Ranking minibinder variants against a DUF4365 domain-containing protein

The target is a DUF4365 domain-containing protein from Enterobacterales.

Target sequence: MKRFKDTSITGWSGEYYFAYWVVSNFKWACRLLDIDIGVDAQVEVFDKEFSTGDFFAVQIKSTVSDSPNISLYLSDFNYWNKIDGVVVLVSIVLGDGTSNPIIYYKVMNENEIEKLILVASENKGGSATVKFNKRNILTKRSKMKWLSSLIRGESVVIVEKAKELSVLINVVFTYSQNNSVQDMYGHMEIFKNINDIWYSYEKICEATRHHKNLENYSRDIRLALAKFSKDKDELLEVFSNLVYEVKRDYRPEEMLPDNLHEELRQSEYSWVNSSRNR

Starting binder: MKTQEEKIKKYVRFFNAMFKFYIKEVEEDVKKNGGLSPEEFKAFKEQEVEDFNKYLKRFLERLRK

Predicted structure:
């Protein structure tokens, strides 16, 4: 082999280490790209033996210094802004050989890229520095943070609904068990929260049918769906007791999401949907 | 459901119905068992309406964030 330049050796050492690390720790594919157009690697997500069809565009910088911070140019940031997908900046501190390299990463969202463009545009050299700290160290636990970054656009709202669903379920149980909220206002809060629970559950289920990987990419969605499945029967009991206590000539069934109607029809509380509640 | 506004209107309608039912239950209890004069019940109801309207206002502020 002909000689390598020191800068080429550093760059290749970093890229090969990152590729090995991703394959061995995340069990994903990593393809190093030969053309330096501002992206050094493509990372492909797998769920066991199957590709999910989701990819990361990864730019990799390696250093022998002790600082992970990277200065990049306006042209790099402008190129990232053209990529239709998730961009990850990786900094590898190779060290002096006495310990393993340390991999740092940052997922580059549109807002962060725009801030970097602004800074670089104002600097004489046309550059901006991306800073890294201990919380940016790539570990096996980072896998979920990478996966969650694939949740974009309208799907972000569904993750927020999942967080809210878990909270609403706990709030309903707190109100129903607390003697200080057995009054009319406590009943109003329980009624609101039960209706919101079923409505949010319907929206989450609809979203996961349309985006098959969404549940796999969001711990919040998985936890919310599991909690709802676990607590459903107790929630139906609380709601049926509320309707029994506040029965009127009004039509509470007109306020109900369709999935709550169906759950009540299948339960010992099917009378909630009947005209006898008038 | 089109908007947050439509959701708010549904809750306002339903909570007003619950409040009216509550007031009717208290009125029937007073009628049957006593404990308040007609003047005392009127004052009670006026205070309950004021408290309910304050609650409803705060509730709607929470929904709108």
């Amino acid at each position: 082999m002909k000689r390598f330049k020191d800068t080429s050796i550093t760059g290749w050492s970093g890229e090969y280490y990152f590729a090995y690390w991703v394959v061995s720790n995340f069990k994903w594919a990593c393809r190093l790209l030969d053309i330096d157009i501002g992206v050094d690697a493509q990372v492909e997500v797998f769920d066991k033996e199957f590709s999910t069809g989701d990819f990361f565009a990864v730019q990799i910088k390696s250093t022998v210094s002790d600082s992970p911070n990277i200065s990049l140019y306006l042209s790099d940031f402008n190129y990232w802004n053209k990529i239709d997908g998730v961009v990850v900046l990786v900094s590898i501190v190779l060290g002096d050989g006495t310990s393993n390299p340390i991999i740092y990463y940052k997922v580059m969202n549109e807002n962060e890229i725009e801030k970097l463009i602004l800074v670089a545009s104002e600097n004489k050299g046309g550059s901006a520095t991306v800073k890294f700290n201990k919380r940016n160290i790539l570990t096996k636990r980072s896998k979920m943070k990478w996966l969650s970054s694939l949740i974009r656009g309208e799907s972000v709202v569904i993750v927020e609904k999942a967080k809210e669903l878990s909270v609403l379920i706990n709030v309903v149980f707190t109100y129903s068990q607390n003697n200080s909220v057995q009054d009319m206002y406590g009943h109003m809060e329980i009624f609101k929260n039960i209706n919101d629970i079923w409505y949010s559950y319907e929206k989450i289920c609809e979203a996961t049918r349309h985006h098959k990987n969404l549940e796999n990419y969001s711990r919040d969605i998985r936890l919310a769906l599991a909690k709802f499945s676990k607590d459903k029967d107790e929630l139906l009991e609380v709601f049926s007791n509320l309707v029994y206590e506040v029965k009127r000539d009004y039509r509470p069934e007109e306020m109900l999401p369709d999935n709550l109607h169906e759950e009540l029809r299948q339960s010992e509380y099917s009378w909630v949907n009947s005209s006898r509640n008038r | 459901m089109k908007t947050q506004e439509e959701k708010i209107k549904k809750y306002v309608r339903f909570f007003n119905a619950m409040f009216k039912f509550y007031i009717k239950e208290v009125e029937e209890d007073v009628k049957k068992n006593g404990g308040l004069s007609p003047e005392e019940f009127k004052a009670f109801k006026e205070q309950e309406v004021e408290d309910f309207n304050k609650y409803l206002k705060r509730f709607l502020e929470r929904l709108r964030k």

Nothing here has been measured; every structure and every effect on binding is a prediction.

The first mutation is F15M, in the binder's first helix, where the phenylalanine rests against target M188. Against the starting design, this variant loses on predicted affinity. The methionine cannot be placed with confidence, so its contacts offer no explanation, though a flexible chain may fill the space less well than a ring. The start remains the parent, meaning the best design so far, from which the next variant is made.

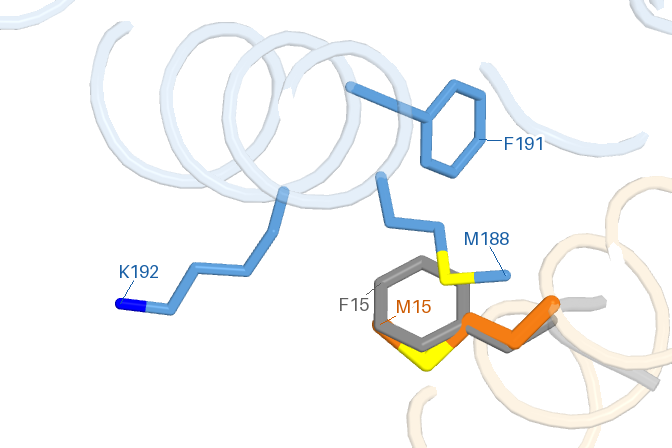
F15M, with the old side chain in gray, the new one in orange, and target M188, F191 and K192 in blue. Only one of the repeated predictions is pictured each time, with dashes for its possible hydrogen bonds; some don't hold up in repeat predictions, and the text doesn't count them.

K7R changes a first-helix lysine that forms a salt bridge with target D196. Relative to the parent, it is predicted to benefit binding. Arginine keeps the bridge and also lies against target Y199, although binder Y11 loses a hydrogen bond to the backbone of target K192. The broad, flat guanidinium group probably helps by serving an acid and an aromatic ring at once. K7R is carried forward.

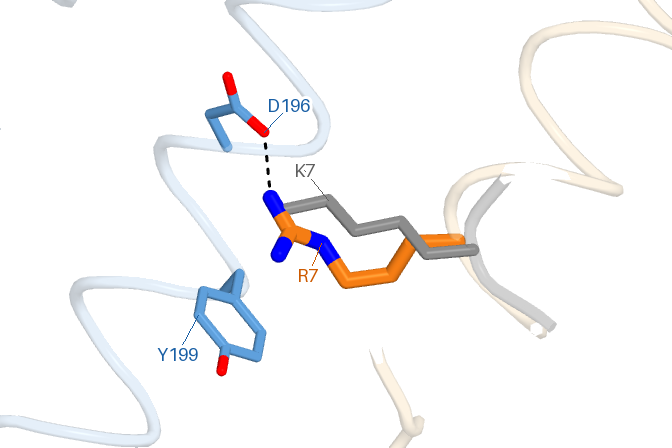
K7R beside target D196 and Y199, with the old binder laid onto the new pose.

L63E, near the end of the second helix, replaces a leucine that only grazes target K192. With it, the binder is expected to hold the target more firmly. The glutamate makes a salt bridge to that lysine, and the pose shifts. The new pairing seems to outweigh two like-charge approaches, binder E63 to target D196 and binder R62 to target K192. L63E joins the parent.

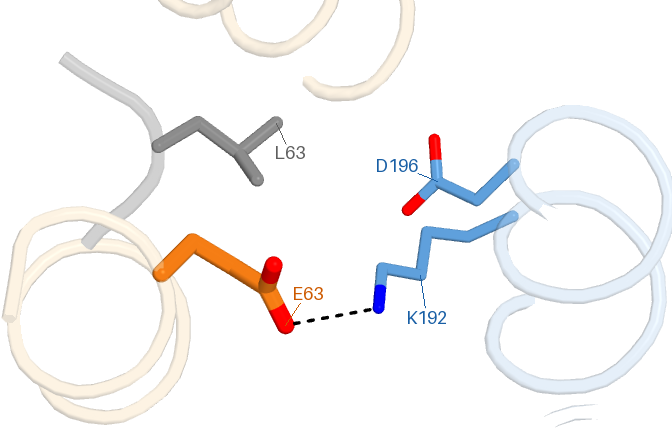
L63E with target K192 and D196.

M1I alters the binder's N-terminal residue, which brushes target N195, Y199 and M255. Swap it in and the modelled binding ends up much like the parent's. Isoleucine finds no lasting contact, which suggests that those light touches were worth little. The parent keeps M1.

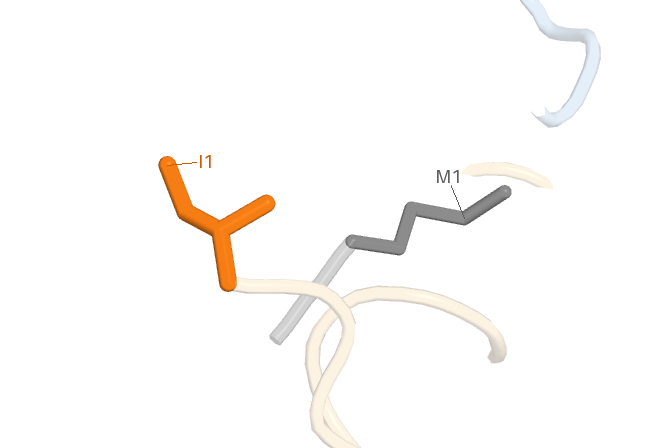
M1I, with the old binder superimposed on the new pose and no target residue near enough to draw.

F21G removes a first-helix ring that, in this parent, only skims target K247 and Y250. If the mutation goes ahead, the parent is predicted to be roughly matched as a binder. Glycine has no steady contact, while binder F14 picks up target V246. The ring looks dispensable, but this variant is not adopted.

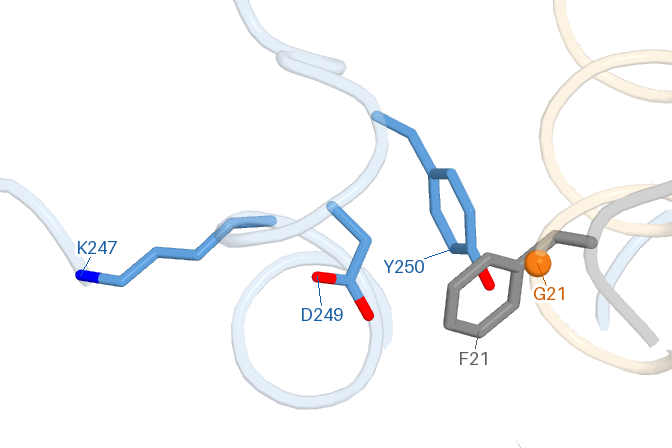
F21G near target K247, D249 and Y250.

E48D shortens a second-helix acid in marginal contact with target Y185. Carrying it, the binder is essentially unchanged in computed binding. Aspartate is just as peripheral, and new packing elsewhere, binder F14 on target V246 and binder M18 on target M184, brings no clear gain. E48 stays.

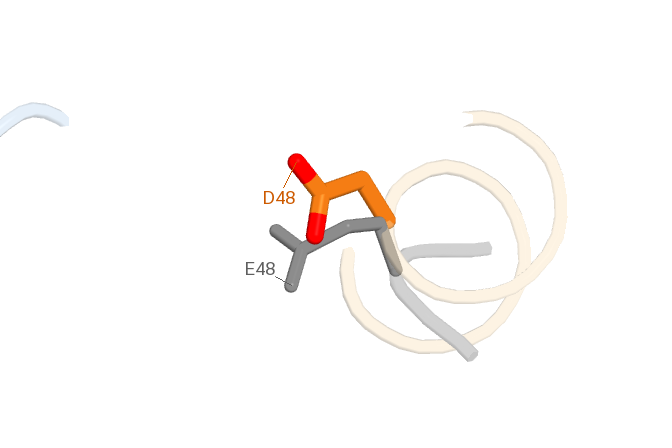
E48D, with no target residue close enough to show.

F14L changes a first-helix residue nestled against target F191, Y250 and M255. Against the parent, the variant about ties on predicted affinity. Leucine reaches the same residues, and binder F21 gains contact with target D249. This hydrophobic patch apparently accepts an aliphatic side chain as well as a ring. The parent retains F14.

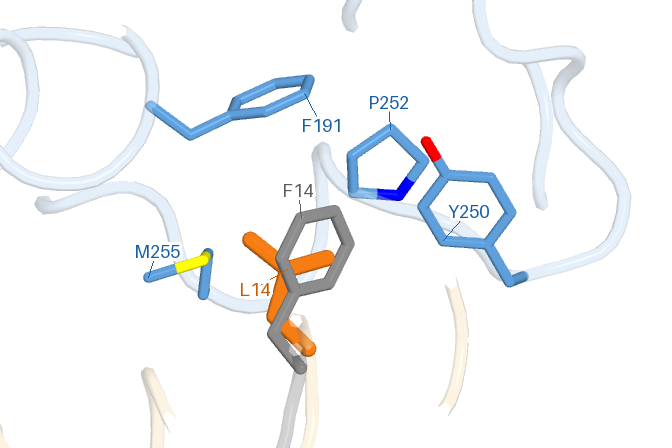
F14L among target F191, Y250, P252 and M255.

The next variant combines Y11E, F21G and G35S. In the first helix, Y11 lies against target K192, N195 and D196 and hydrogen-bonds to that aspartate, while F21 skims target K247 and Y250. G35 sits in a loop with no steady target contact. Together, the mutations are predicted to be beneficial for binding.

Binder E11 forms a salt bridge with target K192, hydrogen-bonds to target N195 and packs against target F191, though it sits near the like charge of target D196. Binder K10 gains contacts with target E254 and the backbone of target L256. G21 and S35 make little or no contact, so Y11E is the tempting explanation, but no variant isolates it. All three mutations pass into the parent.

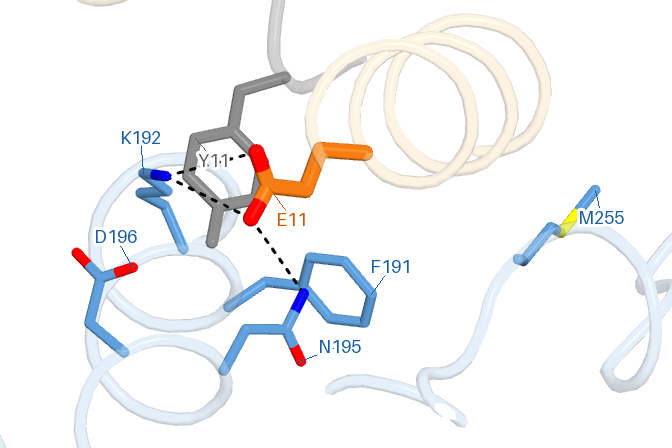
Y11E with target F191, K192, N195, D196 and M255.

F14Y adds a hydroxyl to a ring that now contacts target F191, V243, V246, Y250 and M255. With it, the binder is modelled as holding the target less firmly. Tyrosine gains target P252 but loses both valines, and binder E11 and A17 lose packing too. Since leucine was tolerated in the earlier parent, the likely trouble is extra length and polarity in a greasy pocket. The mutation is dropped.

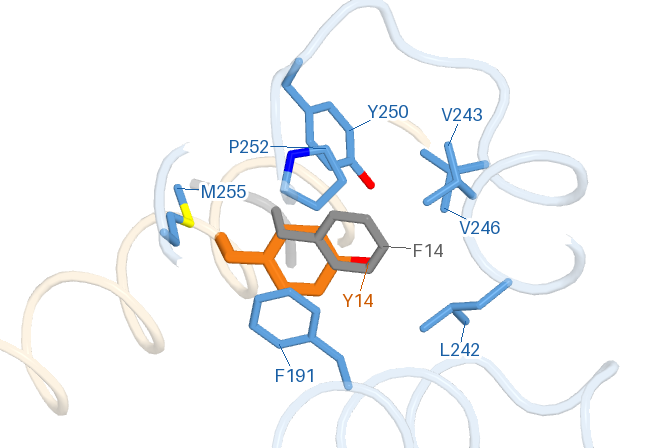
F14Y amid target residues including F191, V243, V246, Y250, P252 and M255.

A17D puts an acid in place of a first-helix alanine that touches target M255. Swap it in and the result is a weaker predicted binder. Aspartate keeps that contact and even forms a salt bridge with target R251, but binder K10 loses its bridge to target D258 and binder E11 comes off target F191. Those losses, and the cost of stripping water from a charge beside methionine, may exceed the gain. A17 stays.

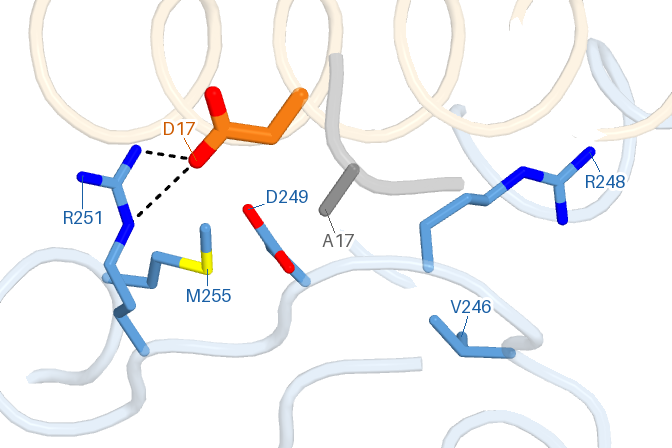
A17D with target V246, R248, D249, R251 and M255.

F52E changes a second-helix residue that leans on target M188 and shares a backbone hydrogen bond with target Y185. If it goes ahead, the parent is expected to be the better binder by far. The hydrogen bond survives, but the methionine contact disappears, as does the bridge from binder E11 to target K192. A carboxylate is presumably a poor substitute for a ring covering nonpolar surface. The variant is set aside.

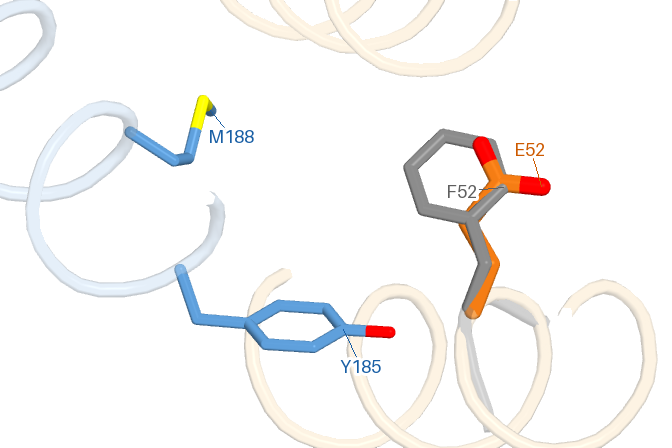
F52E beside target Y185 and M188.

K2S trims a lysine in the binder's N-terminal loop that scarcely reaches target E202 and N259. Carrying it, the binder is about level with the parent in predicted binding. Serine makes no persistent contact, and as with M1I, this end of the chain seems to contribute little. K2 is retained.

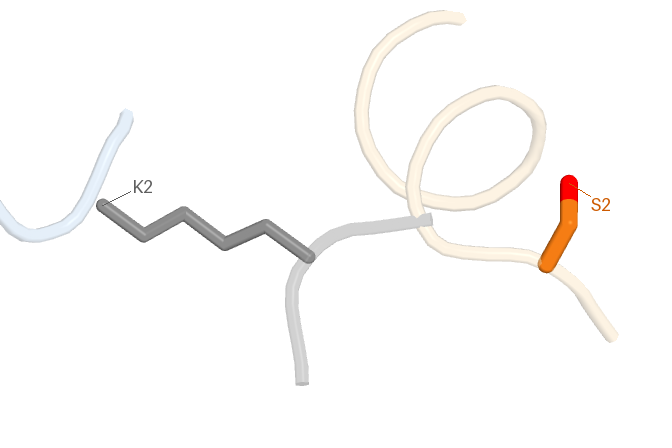
K2S, with the old binder overlaid on the new pose and no target residue within drawing range.

F15M is now made on the current parent, where F15 still rests on target M188. The variant loses heavily on predicted affinity. Methionine reaches the same partner, but binder K10 slips off target E254 and binder E11 off target F191. With losses in both backgrounds, hydrophobicity alone looks insufficient here, and the rigid ring may brace neighbouring contacts. F15 stays.

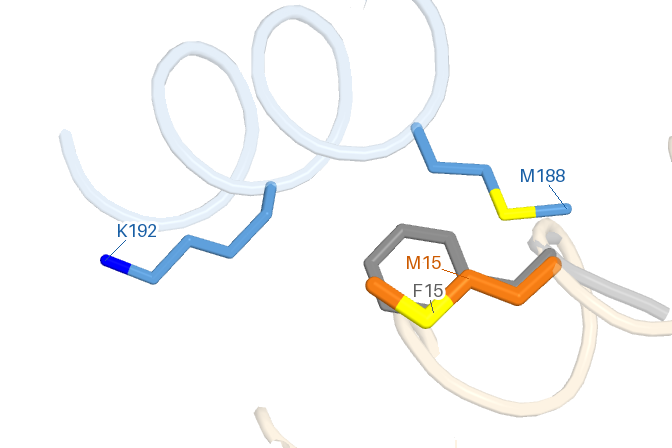
F15M near target M188 and K192, with the old binder laid onto the new pose.

R7K, D51S and Y55R come together. R7 pairs with target D196 and lies on target Y199. In the second helix, D51 grazes target Y185, while Y55 packs against target Y185, M188 and E189 and hydrogen-bonds to that glutamate. The set is predicted to be strongly detrimental to binding.

K7 keeps both partners and S51 remains marginal, but R55 holds only target Y185. Binder R62 also loses its bridge to target E189, and binder F52 its backbone hydrogen bond. The contacts cast suspicion on Y55R, yet R7K reverses an earlier gain, so the blame cannot be assigned to one mutation. None is kept.

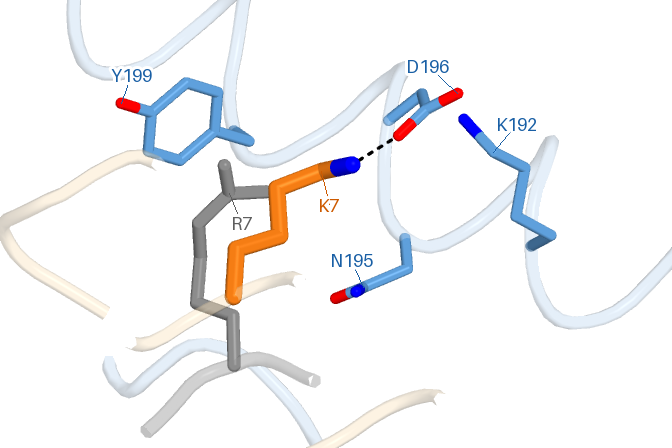
R7K with target K192, N195, D196 and Y199.

R62Y replaces the second-helix arginine that forms a salt bridge with target E189. With it, the binder is predicted to hold the target far less firmly. Tyrosine finds no stable partner, the pose shifts, and binder K10 loses target E254 and D258. The charge pair probably helps set the position of the whole binder. R62 stays.

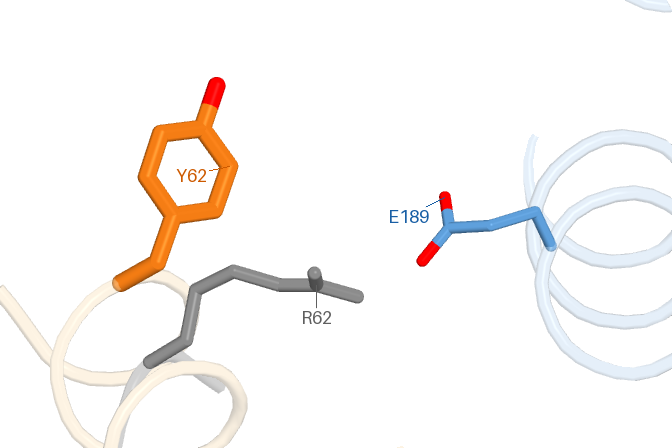
R62Y beside target E189.

F52L puts a smaller hydrophobic side chain where the ring covers target M188. Swap it in and the binder ends up weaker in the prediction. Like glutamate, leucine keeps the backbone hydrogen bond to target Y185 but loses the methionine contact, and binder E11 again loses its bridge to target K192. The milder penalty suggests that being nonpolar helps, but that the ring's reach matters too. The parent is unchanged.

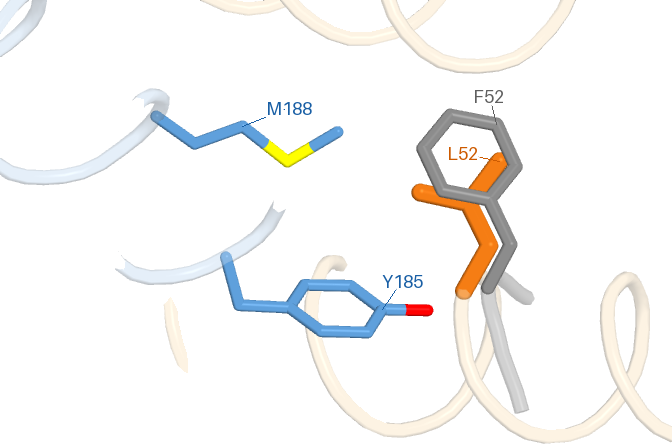
F52L with target Y185 and M188.

The best design overall carries K7R, Y11E, F21G, G35S and L63E. Its predicted binding is far better than the start's, and its interface is modelled with confidence.

Final binder: MKTQEERIKKEVRFFNAMFKGYIKEVEEDVKKNGSLSPEEFKAFKEQEVEDFNKYLKRFLERERK

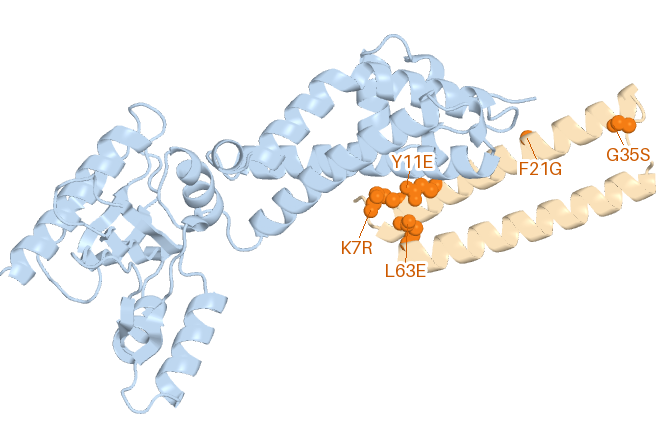
The whole final complex, with the target in pale blue, the binder in pale orange and side chains that differ from the start as orange spheres.

For this target, the predictions favor a hydrophobic core flanked by matched charges. Binder positions 15 and 52 prefer phenylalanine against target M188, with Y55 best left alongside them, and binder M18, F19 and Y22 covering target M184. Position 14 takes phenylalanine or leucine against target F191, Y250 and M255. Around that core, the favored residues are arginine at 7 for target D196 and Y199, arginine at 62 for target E189, and glutamate at 63 for target K192. Glutamate at 11 pairs with the same lysine, though its support comes only from a combined variant.

Binder positions 1, 2, 21 and 48 appear indifferent to the mutations tried. The predictions argue against a hydroxyl at 14, an acid at 17 or 52, trading the rings at 15 and 52 for aliphatic chains, and giving up the salt bridge at 62.